The target is cell division protein SepF from the TACK group.

Target sequence: MQTKKIGERPIYLKTFTLRNSKDIIEIKRDIEKNMIIIIRITPLAQRDVEELKMVVEDLYKSVTILGGDIARLGEERIIITPPEVKIWQSSQDAS

Starting nanobody (VHH), numbered sequentially rather than by an antibody scheme: QLQLVESGGGLVQAGGSMRLSCAASGTISSYVVGWHRQAPGKQRELVARIVDDLIAYDDSVKGRFTISRDNTKNTVYLQMNSLKVEDTAVYYCAARRFDLDEGRLTPDYWGQGTQVTVSS

Predicted starting complex, target first:
Amino acid sequence: MQTKKIGERPIYLKTFTLRNSKDIIEIKRDIEKNMIIIIRITPLAQRDVEELKMVVEDLYKSVTILGGDIARLGEERIIITPPEVKIWQSSQDAS
Amino acid sequence: QLQLVESGGGLVQAGGSMRLSCAASGTISSYVVGWHRQAPGKQRELVARIVDDLIAYDDSVKGRFTISRDNTKNTVYLQMNSLKVEDTAVYYCAARRFDLDEGRLTPDYWGQGTQVTVSS
């Protein structure tokens, strides 16, 4: 039963805990690998909220230029998805 | 809040060149800005995106179109070279950003569009 396309691979989900801005290098590489990434932001948020904002801004730019998506997942996490996976947004446009 | 106005469209012969401008009412340095186009009877499609020094192009325009930005003028440009009849469309500028407190990307702010017509 080898007739299914061999190039179809699972989309991997990877978790990170963001502790400092240097962590962004590995996260950006994983964005380019077409992964779903869940990032716990609490350690950096508690230490330096301005550094967190800069890191998150850099991440969203990297995600968005490639066509991916990004959203906050509760108070402690953000989720980043590859272009094939869209984050369903609750309708703010009920009309 | 952010308003976008496209300009520079018009009629051009195939093989020709044209530059579109997207002027923003405010600072665009924090936004991912894209050019989109919609040909008659077709869905709107992304043409190019820019944020900071990061750029992405749709394959159909790669090598022919160049997106650029001038932050001092809050303007994004689309230089279109080697134009083809299939490039005929209304071209739209769109911008969006992420706000950590809102927890998601904003909806796109859209311009009104500028018509580009490429004649053979």
């Amino acid at each position: 039963m080898q007739t299914k396309k061999i190039g179809e691979r699972p989309i991997y989900l990877k978790t990170f805990t963001l502790r400092n801005s240097k962590d962004i290098i590995e996260i950006k590489r994983d964005i380019e690998k077409n992964m779903i990434i869940i990032i716990r932001i609490t350690p950096l948020a508690q230490r330096d909220v301005e550094e967190l904002k800069m890191v998150v801004e850099d991440l969203y730019k990297s995600v968005t230029i490639l066509g991916g998506d990004i959203a906050r997942l509760g108070e402690e996490r953000i989720i980043i998805t590859p272009p094939e996976v869209k984050i369903w947004q609750s309708s703010q446009d009920a009309s | 809040q952010l308003q976008l106005v496209e300009s520079g469209g018009g009629l051009v012969q195939a093989g020709g060149s044209m530059r579109l401008s997207c002027a923003a009412s405010g600072t665009i340095s924090s936004y991912v800005v894209g050019w989109h186009r919609q040909a008659p009877g077709k869905q709107r499609e992304l043409v190019a995106r820019i944020v900071d020094d990061l750029i992405a192009y749709d394959d159909s325009v790669k090598g022919r179109f160049t997106i650029s930005r001038d932050n001092t003028k809050n303007t994004v440009y689309l230089q279109m070279n080697s134009l083809k009849v299939e490039d005929t469309a209304v071209y739209y500028c769109a911008a969006r950003r992420f706000d950590l407190d809102e927890g998601r990307l904003t909806p796109d702010y859209w311009g009104q569009g500028t018509q580009v017509t490429v004649s053979s």

All structures and binding outcomes here are computational predictions, not laboratory measurements.

## Variant 1

Arg49Asn/Leu105Val versus the starting design: the predicted advantage goes to the start, which remains the working design. In the binder's CDR2, Asn49 keeps arginine's contact with target Ile65 and adds hydrogen bonds to the target backbone. In CDR3, Leu105 lies against target Tyr60 and Ile70, whereas the shorter valine reaches only Tyr60. The lost hydrophobic contact may outweigh the new bonds.

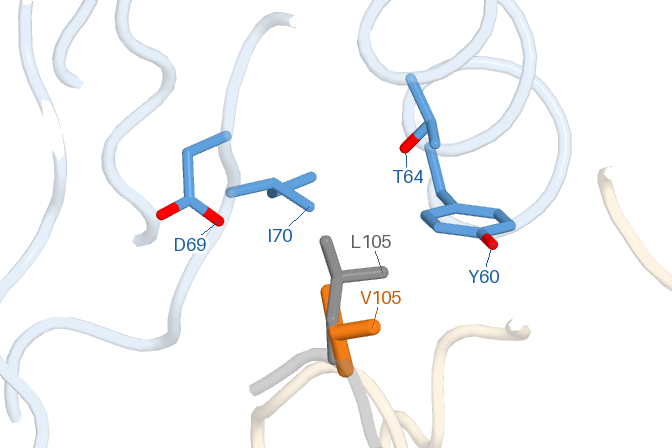
Leu105Val, with the old side chain gray, the new one orange, and target Tyr60, Thr64, Asp69 and Ile70 blue. Throughout, dashed lines are the polar contacts of just the one model drawn; the text follows the consensus of the predictions, so the two can differ.

## Variant 2

Against the working design, Val32Ser/Arg104Ser loses on predicted affinity and is dropped. In CDR1, Ser32 rests on target Thr64 as valine did and adds a hydrogen bond to it. In CDR3, Ser104 gives up arginine's light contacts around target Ile70 and Gln89. A new hydrogen bond need not help, since both partners must first shed water.

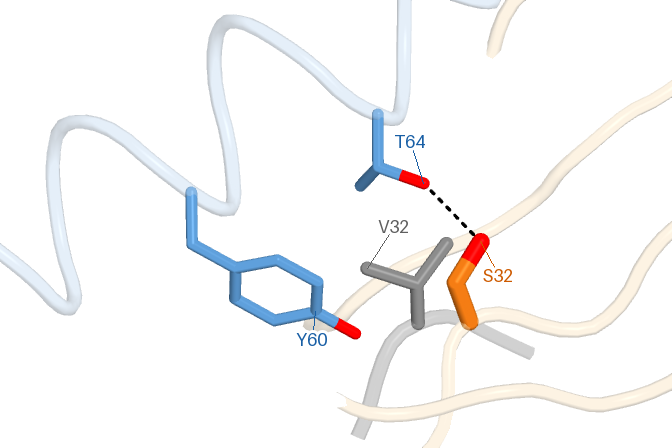
Val32Ser beside target Tyr60 and Thr64.

## Variant 3

After Asp52Tyr/Leu100Asp, predicted binding deteriorates sharply, and neither change is kept. In the working design, CDR2 Asp52 forms a salt bridge with target Lys61, and CDR3 Leu100 meets target Leu52, Val56 and Arg72. The variant cannot be placed reliably, so a penalty for putting charge on that largely nonpolar patch is only a conjecture.

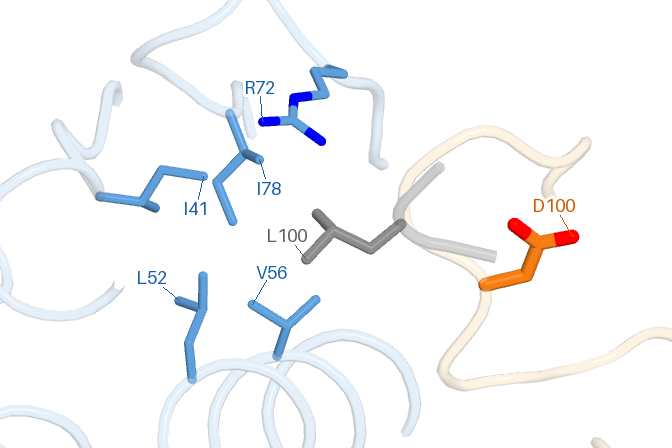
Leu100Asp laid onto the earlier design's pose, near target Leu52, Val56 and Arg72.

## Variant 4

With Val32Leu/Arg97Gly, the binder is predicted to grip SepF better, and this becomes the working design. The longer Leu32 extends valine's contact with target Thr64 to Ile65, and its backbone hydrogen-bonds to target Tyr60. CDR3 position 97 only grazes Tyr60 before and after. Nearby, binder Arg49 and Arg96 gain hydrogen bonds, and binder Leu105 reaches target Thr64. Fuller coverage of the target helix or a more pliable CDR3 could each contribute.

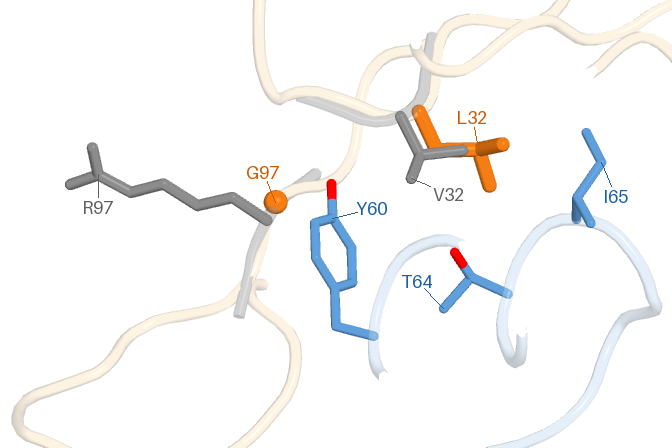
Val32Leu/Arg97Gly with target Tyr60, Thr64 and Ile65.

## Variant 5

As for Gly103Asp/Arg104Thr, the binder is expected to bind far worse, and the pair is discarded. Beforehand, CDR3 Gly103 makes a backbone-to-backbone hydrogen bond with Arg72 on a target strand, and binder Arg104 leans on target Gln89. No dependable pose emerges afterward. Glycine may permit a close approach or loop shape that larger residues disfavor.

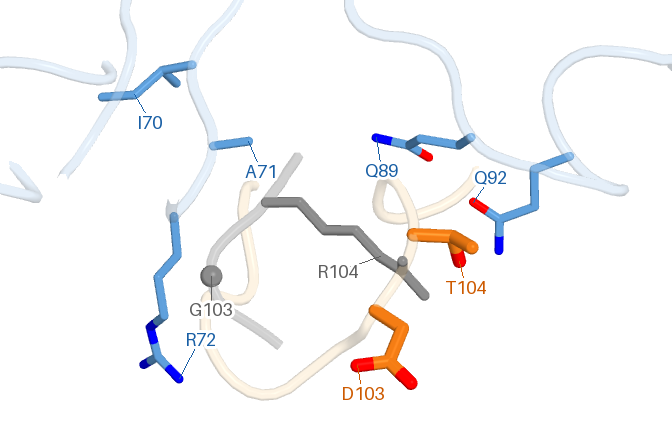
Gly103Asp/Arg104Thr overlaid on the earlier design's pose, near target Ile70, Arg72 and Gln89.

## Variant 6

With Arg96Gln/Leu100Phe, predicted binding improves, and both changes are carried forward. Binder Leu100 by now only skims the target, whereas the broad ring of Phe100 lies on Lys53, Val56 and Glu57 of the target helix. CDR3 position 96 bonds to target Tyr60 through its backbone with either side chain. The added packing is the visible explanation, though removing arginine's charge may also matter.

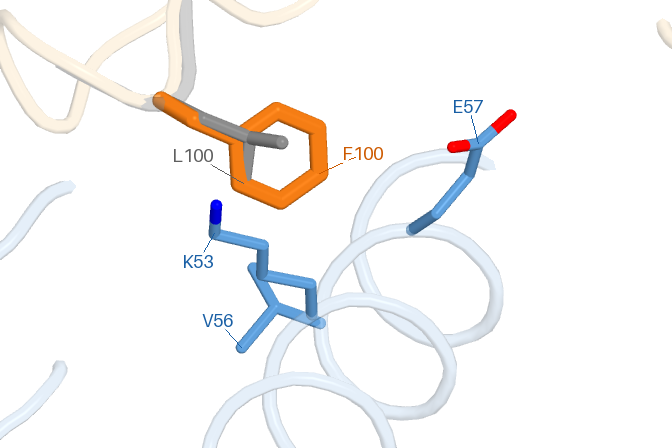
Leu100Phe against target Lys53, Val56 and Glu57.

## Variant 7

Leu54Ile/Gln96Arg versus the working design: the computed advantage stays with the working design. CDR2 position 54 still touches target Ile65, and binder position 96 keeps its bond to target Tyr60, but the backbone of binder Asp101 loses a hydrogen bond to target Arg72. Contacts at the changed positions do not explain the decline.

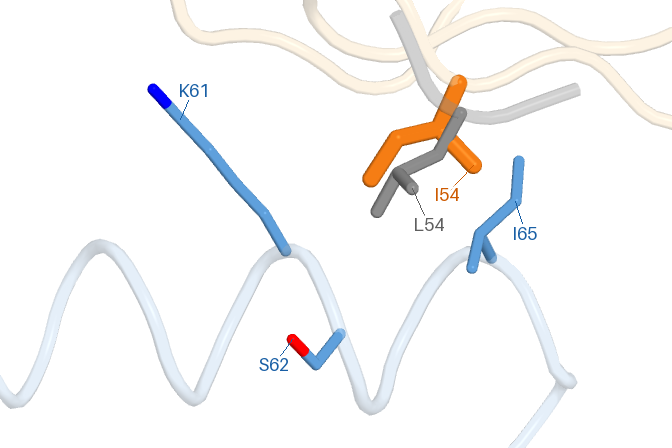
Leu54Ile beside target Lys61, Ser62 and Ile65.

## Variant 8

Against the working design, Leu32Val/Glu102Leu ties on predicted affinity and is not adopted. Binder Val32 retains target Thr64 but loses Ile65 and the backbone bond to Tyr60. CDR3 position 102 merely brushes target Arg72 in either form. The tie suggests that Leu32 alone does not account for the gain in variant 4, unless Leu102 compensates here.

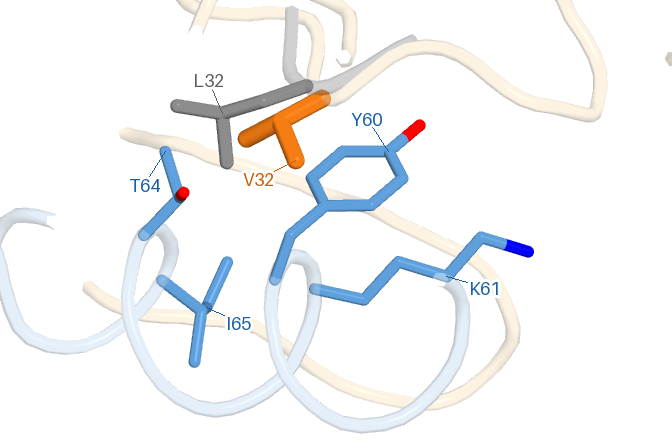
Leu32Val with target Tyr60, Lys61, Thr64 and Ile65.

## Variant 9

After Arg49His/Gly103Asp, modelled binding deteriorates greatly, and the working design stands. Binder His49 touches target Ile65 but lacks arginine's hydrogen bond to its backbone. Binder Asp103 preserves the backbone pairing with target Arg72, yet its loop neighbors Phe98 and Asp101 lose their holds on target Ile70 and Arg72, respectively. Both Asp103 variants fare badly, hinting that this side chain disturbs the seating of CDR3.

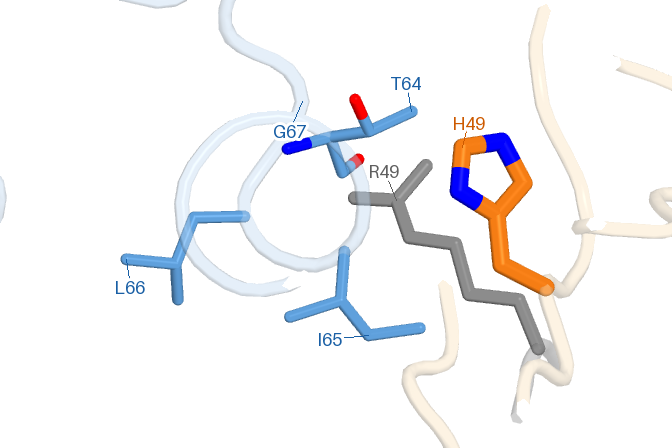
Arg49His near target Thr64, Ile65, Leu66 and Gly67.

## Variant 10

With Gly97Phe/Leu105Trp, the predicted grip is much worse, and the pair is dropped. Binder Phe97 finds no lasting contact, while Trp105 keeps target Tyr60 and Thr64 but loses Ile70. In CDR1, Ser30 and Leu32 both lose their backbone bonds to target Tyr60. The two bulky rings may crowd the loops around that tyrosine.

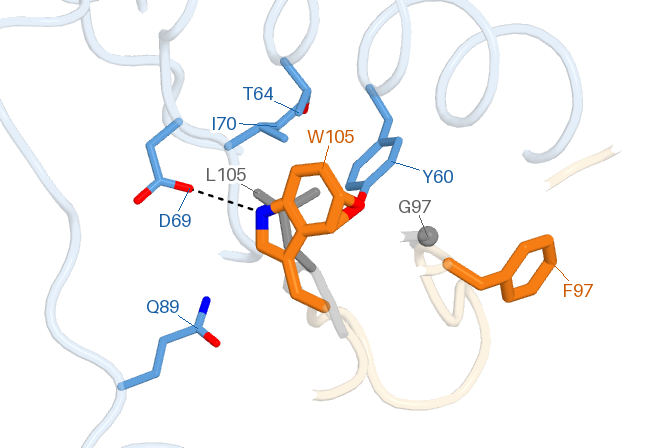
Gly97Phe/Leu105Trp with target Tyr60, Thr64 and Ile70.

## Variant 11

As for Ile50Phe/Gly103Met, the binder ends up far weaker in prediction, and neither change is kept. CDR2 Ile50 has only marginal contact with target Ile65, while binder Gly103 pairs with target Arg72. The variant's pose is too uncertain to interpret, but the result again fits a preference for glycine at 103, this time over an uncharged replacement.

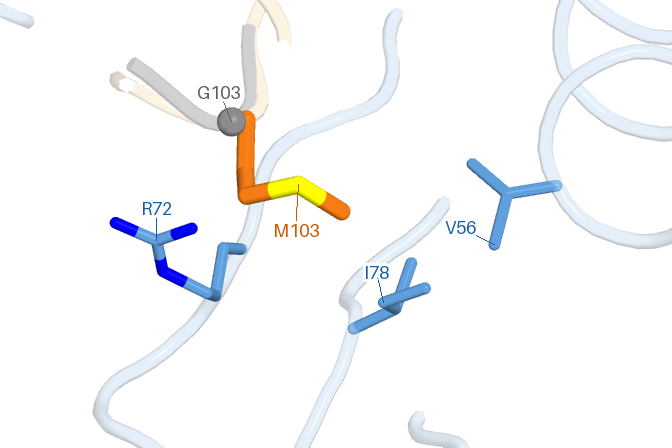
Gly103Met superposed on the earlier design's pose, near target Val56, Arg72 and Ile78.

## Variant 12

With Ala56Lys/Phe100Tyr, predicted binding holds steady, and the working design is retained. CDR2 Lys56 contacts target Ile65 as alanine did. Binder Tyr100 stays on target Val56 and trades packing against Lys53 and Glu57 for a hydrogen bond to Glu57, so either ring appears acceptable. Binder Leu32 and Gln96 lose their backbone bonds to target Tyr60 without evident net cost.

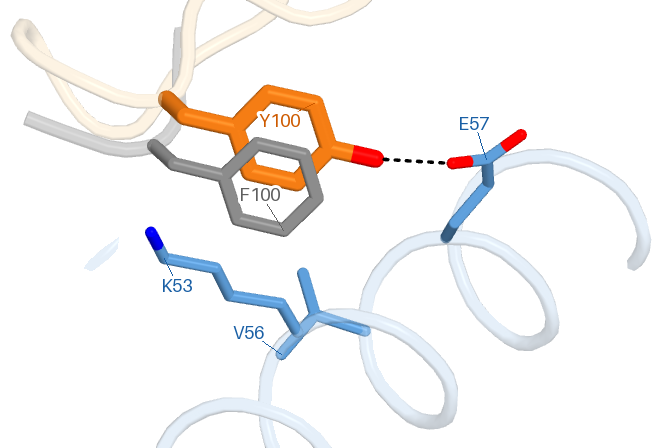
Phe100Tyr against target Lys53, Val56 and Glu57.

## Variant 13

Asp52Gly/Asp108Glu versus the working design: the predicted advantage goes to the variant, which takes its place. Binder Gly52 gives up the salt bridge and nearly all contact with target Lys61, but binder Leu54 now meets that lysine, and binder Val51 reaches target Tyr60. CDR3 position 108 has no stable contact either way. Glycine may let CDR2 settle against the helix, with packing worth more than the ion pair, although an indirect effect of Glu108 cannot be excluded.

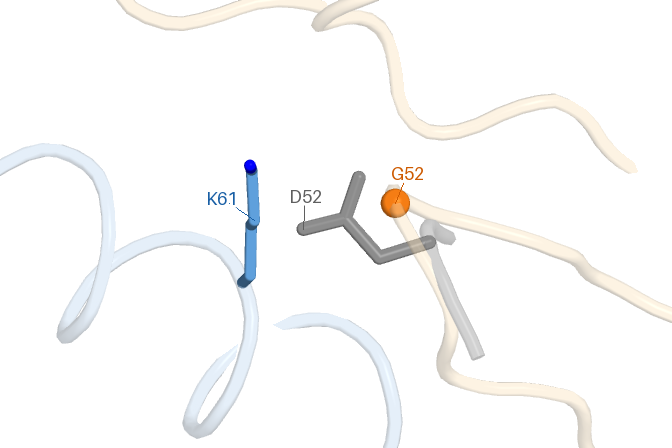
Asp52Gly beside target Lys61.

## Variant 14

Against the working design, Leu54Met/Leu105His loses heavily on predicted affinity and is set aside. Binder Met54 keeps leucine's contacts and adds target Ser62. The more polar His105, however, leaves target Tyr60, Thr64 and Ile70 and only grazes Asp69, while CDR1 loses its bonds to Tyr60. Vacating this hydrophobic patch is the likelier cause.

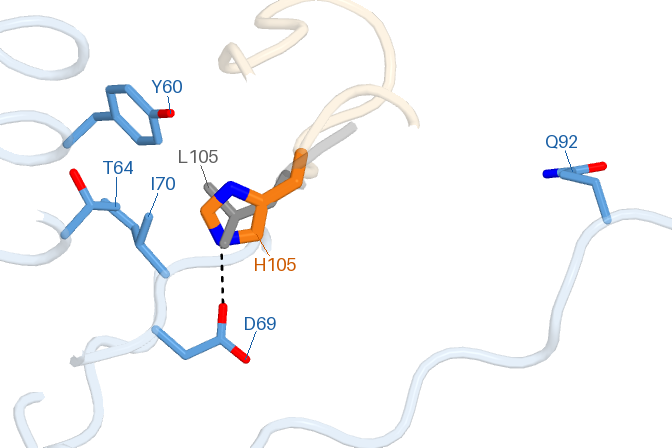
Leu105His with target Tyr60, Thr64, Asp69 and Ile70.

## Variant 15

After Leu54Asp/Ile55Pro, computed binding deteriorates steeply, and the pair is rejected. Binder Asp54 loses target Lys61 and scarcely reaches Ile65, and Pro55 loses isoleucine's faint contact with Ile65. Binder Arg49 also loses its hydrogen bond there, and Ala56 its packing. A charge facing a nonpolar surface and proline's backbone constraint could each unseat CDR2.

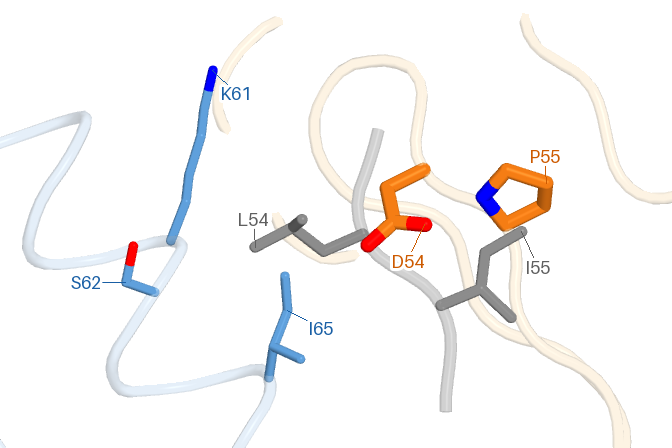
Leu54Asp/Ile55Pro near target Lys61, Ser62 and Ile65.

## Variant 16

With Gln96Leu/Leu105Val, the binder is expected to grip the target less well, so the working design stays. Binder Leu96 maintains the backbone bond to target Tyr60. Val105 keeps only Tyr60, losing target Thr64 and Ile70. This echoes variant 1 and suggests that valine is too short to span the target's helix and strand.

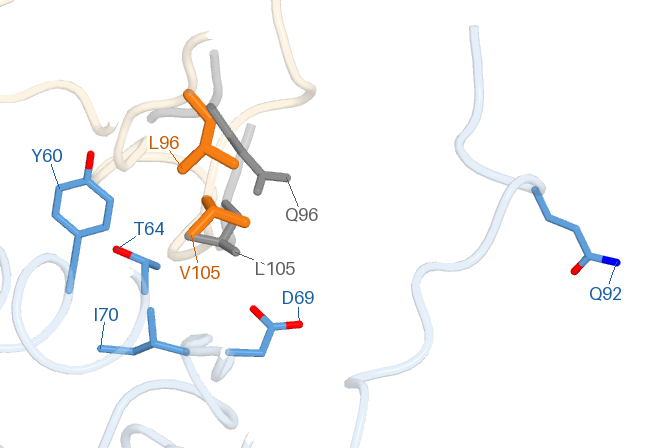
Gln96Leu/Leu105Val with target Tyr60, Thr64 and Ile70.

## Variant 17

As for Phe100Arg/Leu105Gln, modelled binding ends up far worse, and both changes are dropped. Binder Arg100 exchanges the ring's contacts with target Lys53 and Val56 for salt bridges to Glu50 and Glu57. The polar Gln105 holds only target Tyr60, and CDR1 loses its bonds to that residue. The new ion pairs apparently cannot make up for the lost nonpolar packing.

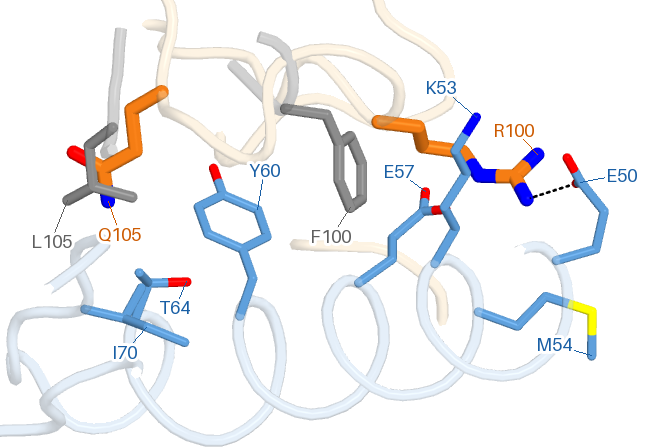
Phe100Arg/Leu105Gln with target Glu50, Lys53, Glu57, Tyr60, Thr64 and Ile70.

## Variant 18

With Arg49Gln/Leu54Asp, predicted binding weakens, and the variant is not kept. Both new residues touch target Ile65, but Gln49 lacks arginine's hydrogen bonds to the backbone of target Thr64 and Ile65, and Asp54 loses target Lys61. Either loss could matter. The milder decline than in variant 15 suggests that proline adds to the damage there.

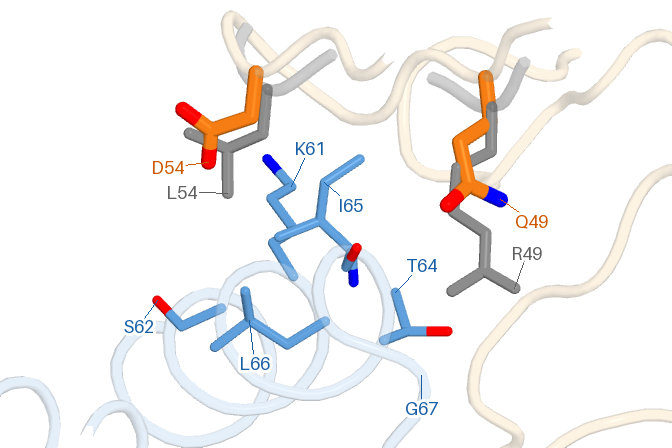
Arg49Gln/Leu54Asp near target Lys61, Thr64 and Ile65.

## Variant 19

Gly52Ser/Arg104Thr versus the working design: the working design keeps its place by a wide predicted margin. Binder Ser52 gains contact with target Lys61, while Thr104 retains little of arginine's contact with target Gln89. These small shifts do not explain so large a loss, although every variant replacing Arg104 fares worse.

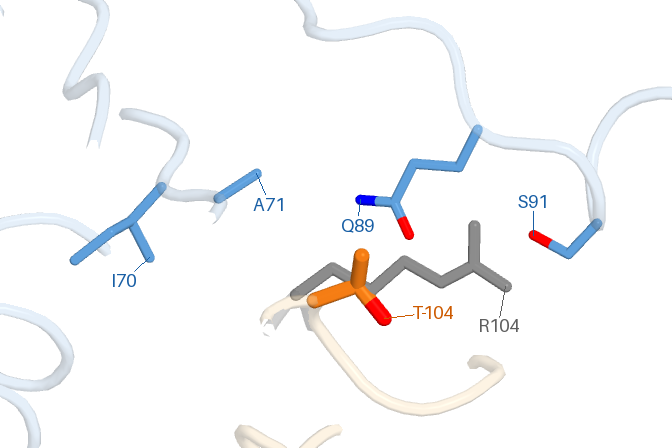
Arg104Thr beside target Ile70, Ala71, Gln89 and Ser91.

## Final design

The best design is variant 13, which carries Val32Leu/Asp52Gly/Arg96Gln/Arg97Gly/Leu100Phe/Asp108Glu. It is predicted to bind far better than the start, with a confidently modelled interface.

Final sequence: QLQLVESGGGLVQAGGSMRLSCAASGTISSYLVGWHRQAPGKQRELVARIVGDLIAYDDSVKGRFTISRDNTKNTVYLQMNSLKVEDTAVYYCAAQGFDFDEGRLTPEYWGQGTQVTVSS

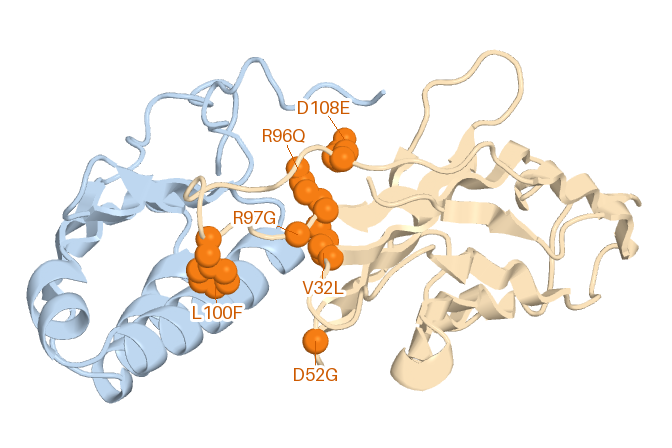
The final complex, with the target pale blue, the binder pale orange and side chains that differ from the start as orange spheres.

## What the predictions favor

The predictions favor nonpolar coverage of the SepF helix from Lys53 to Ile65, together with backbone pairing to the adjacent strand. Because the changes come in pairs, preferences at single positions are inferences.

In CDR3, the clearest preferences are leucine at 105, bridging target Tyr60, Thr64 and Ile70, and glycine at 103, against target Arg72. An aromatic ring suits position 100 over target Val56, and arginine suits 104 beside target Gln89. Binder Phe98, never varied, covers target Val56, Tyr60 and Ile70.

In CDR2, Arg49 hydrogen-bonds to the end of the target helix, while the nonpolar Val51, Leu54 and Ala56 gather around target Ile65. Leucine or valine serves at CDR1 position 32, and glycines at binder positions 52 and 97 accompany gains. Binder positions 30, 32 and 96 engage target Tyr60 through their backbones.

The predictions disfavor replacing binder Gly103 or Arg104, putting a shorter, bulkier or polar residue at 105, shortening Arg49, and placing aspartate at 54, especially with proline at 55. Added hydrogen bonds or salt bridges bring no predicted gain where they come at the expense of hydrophobic packing.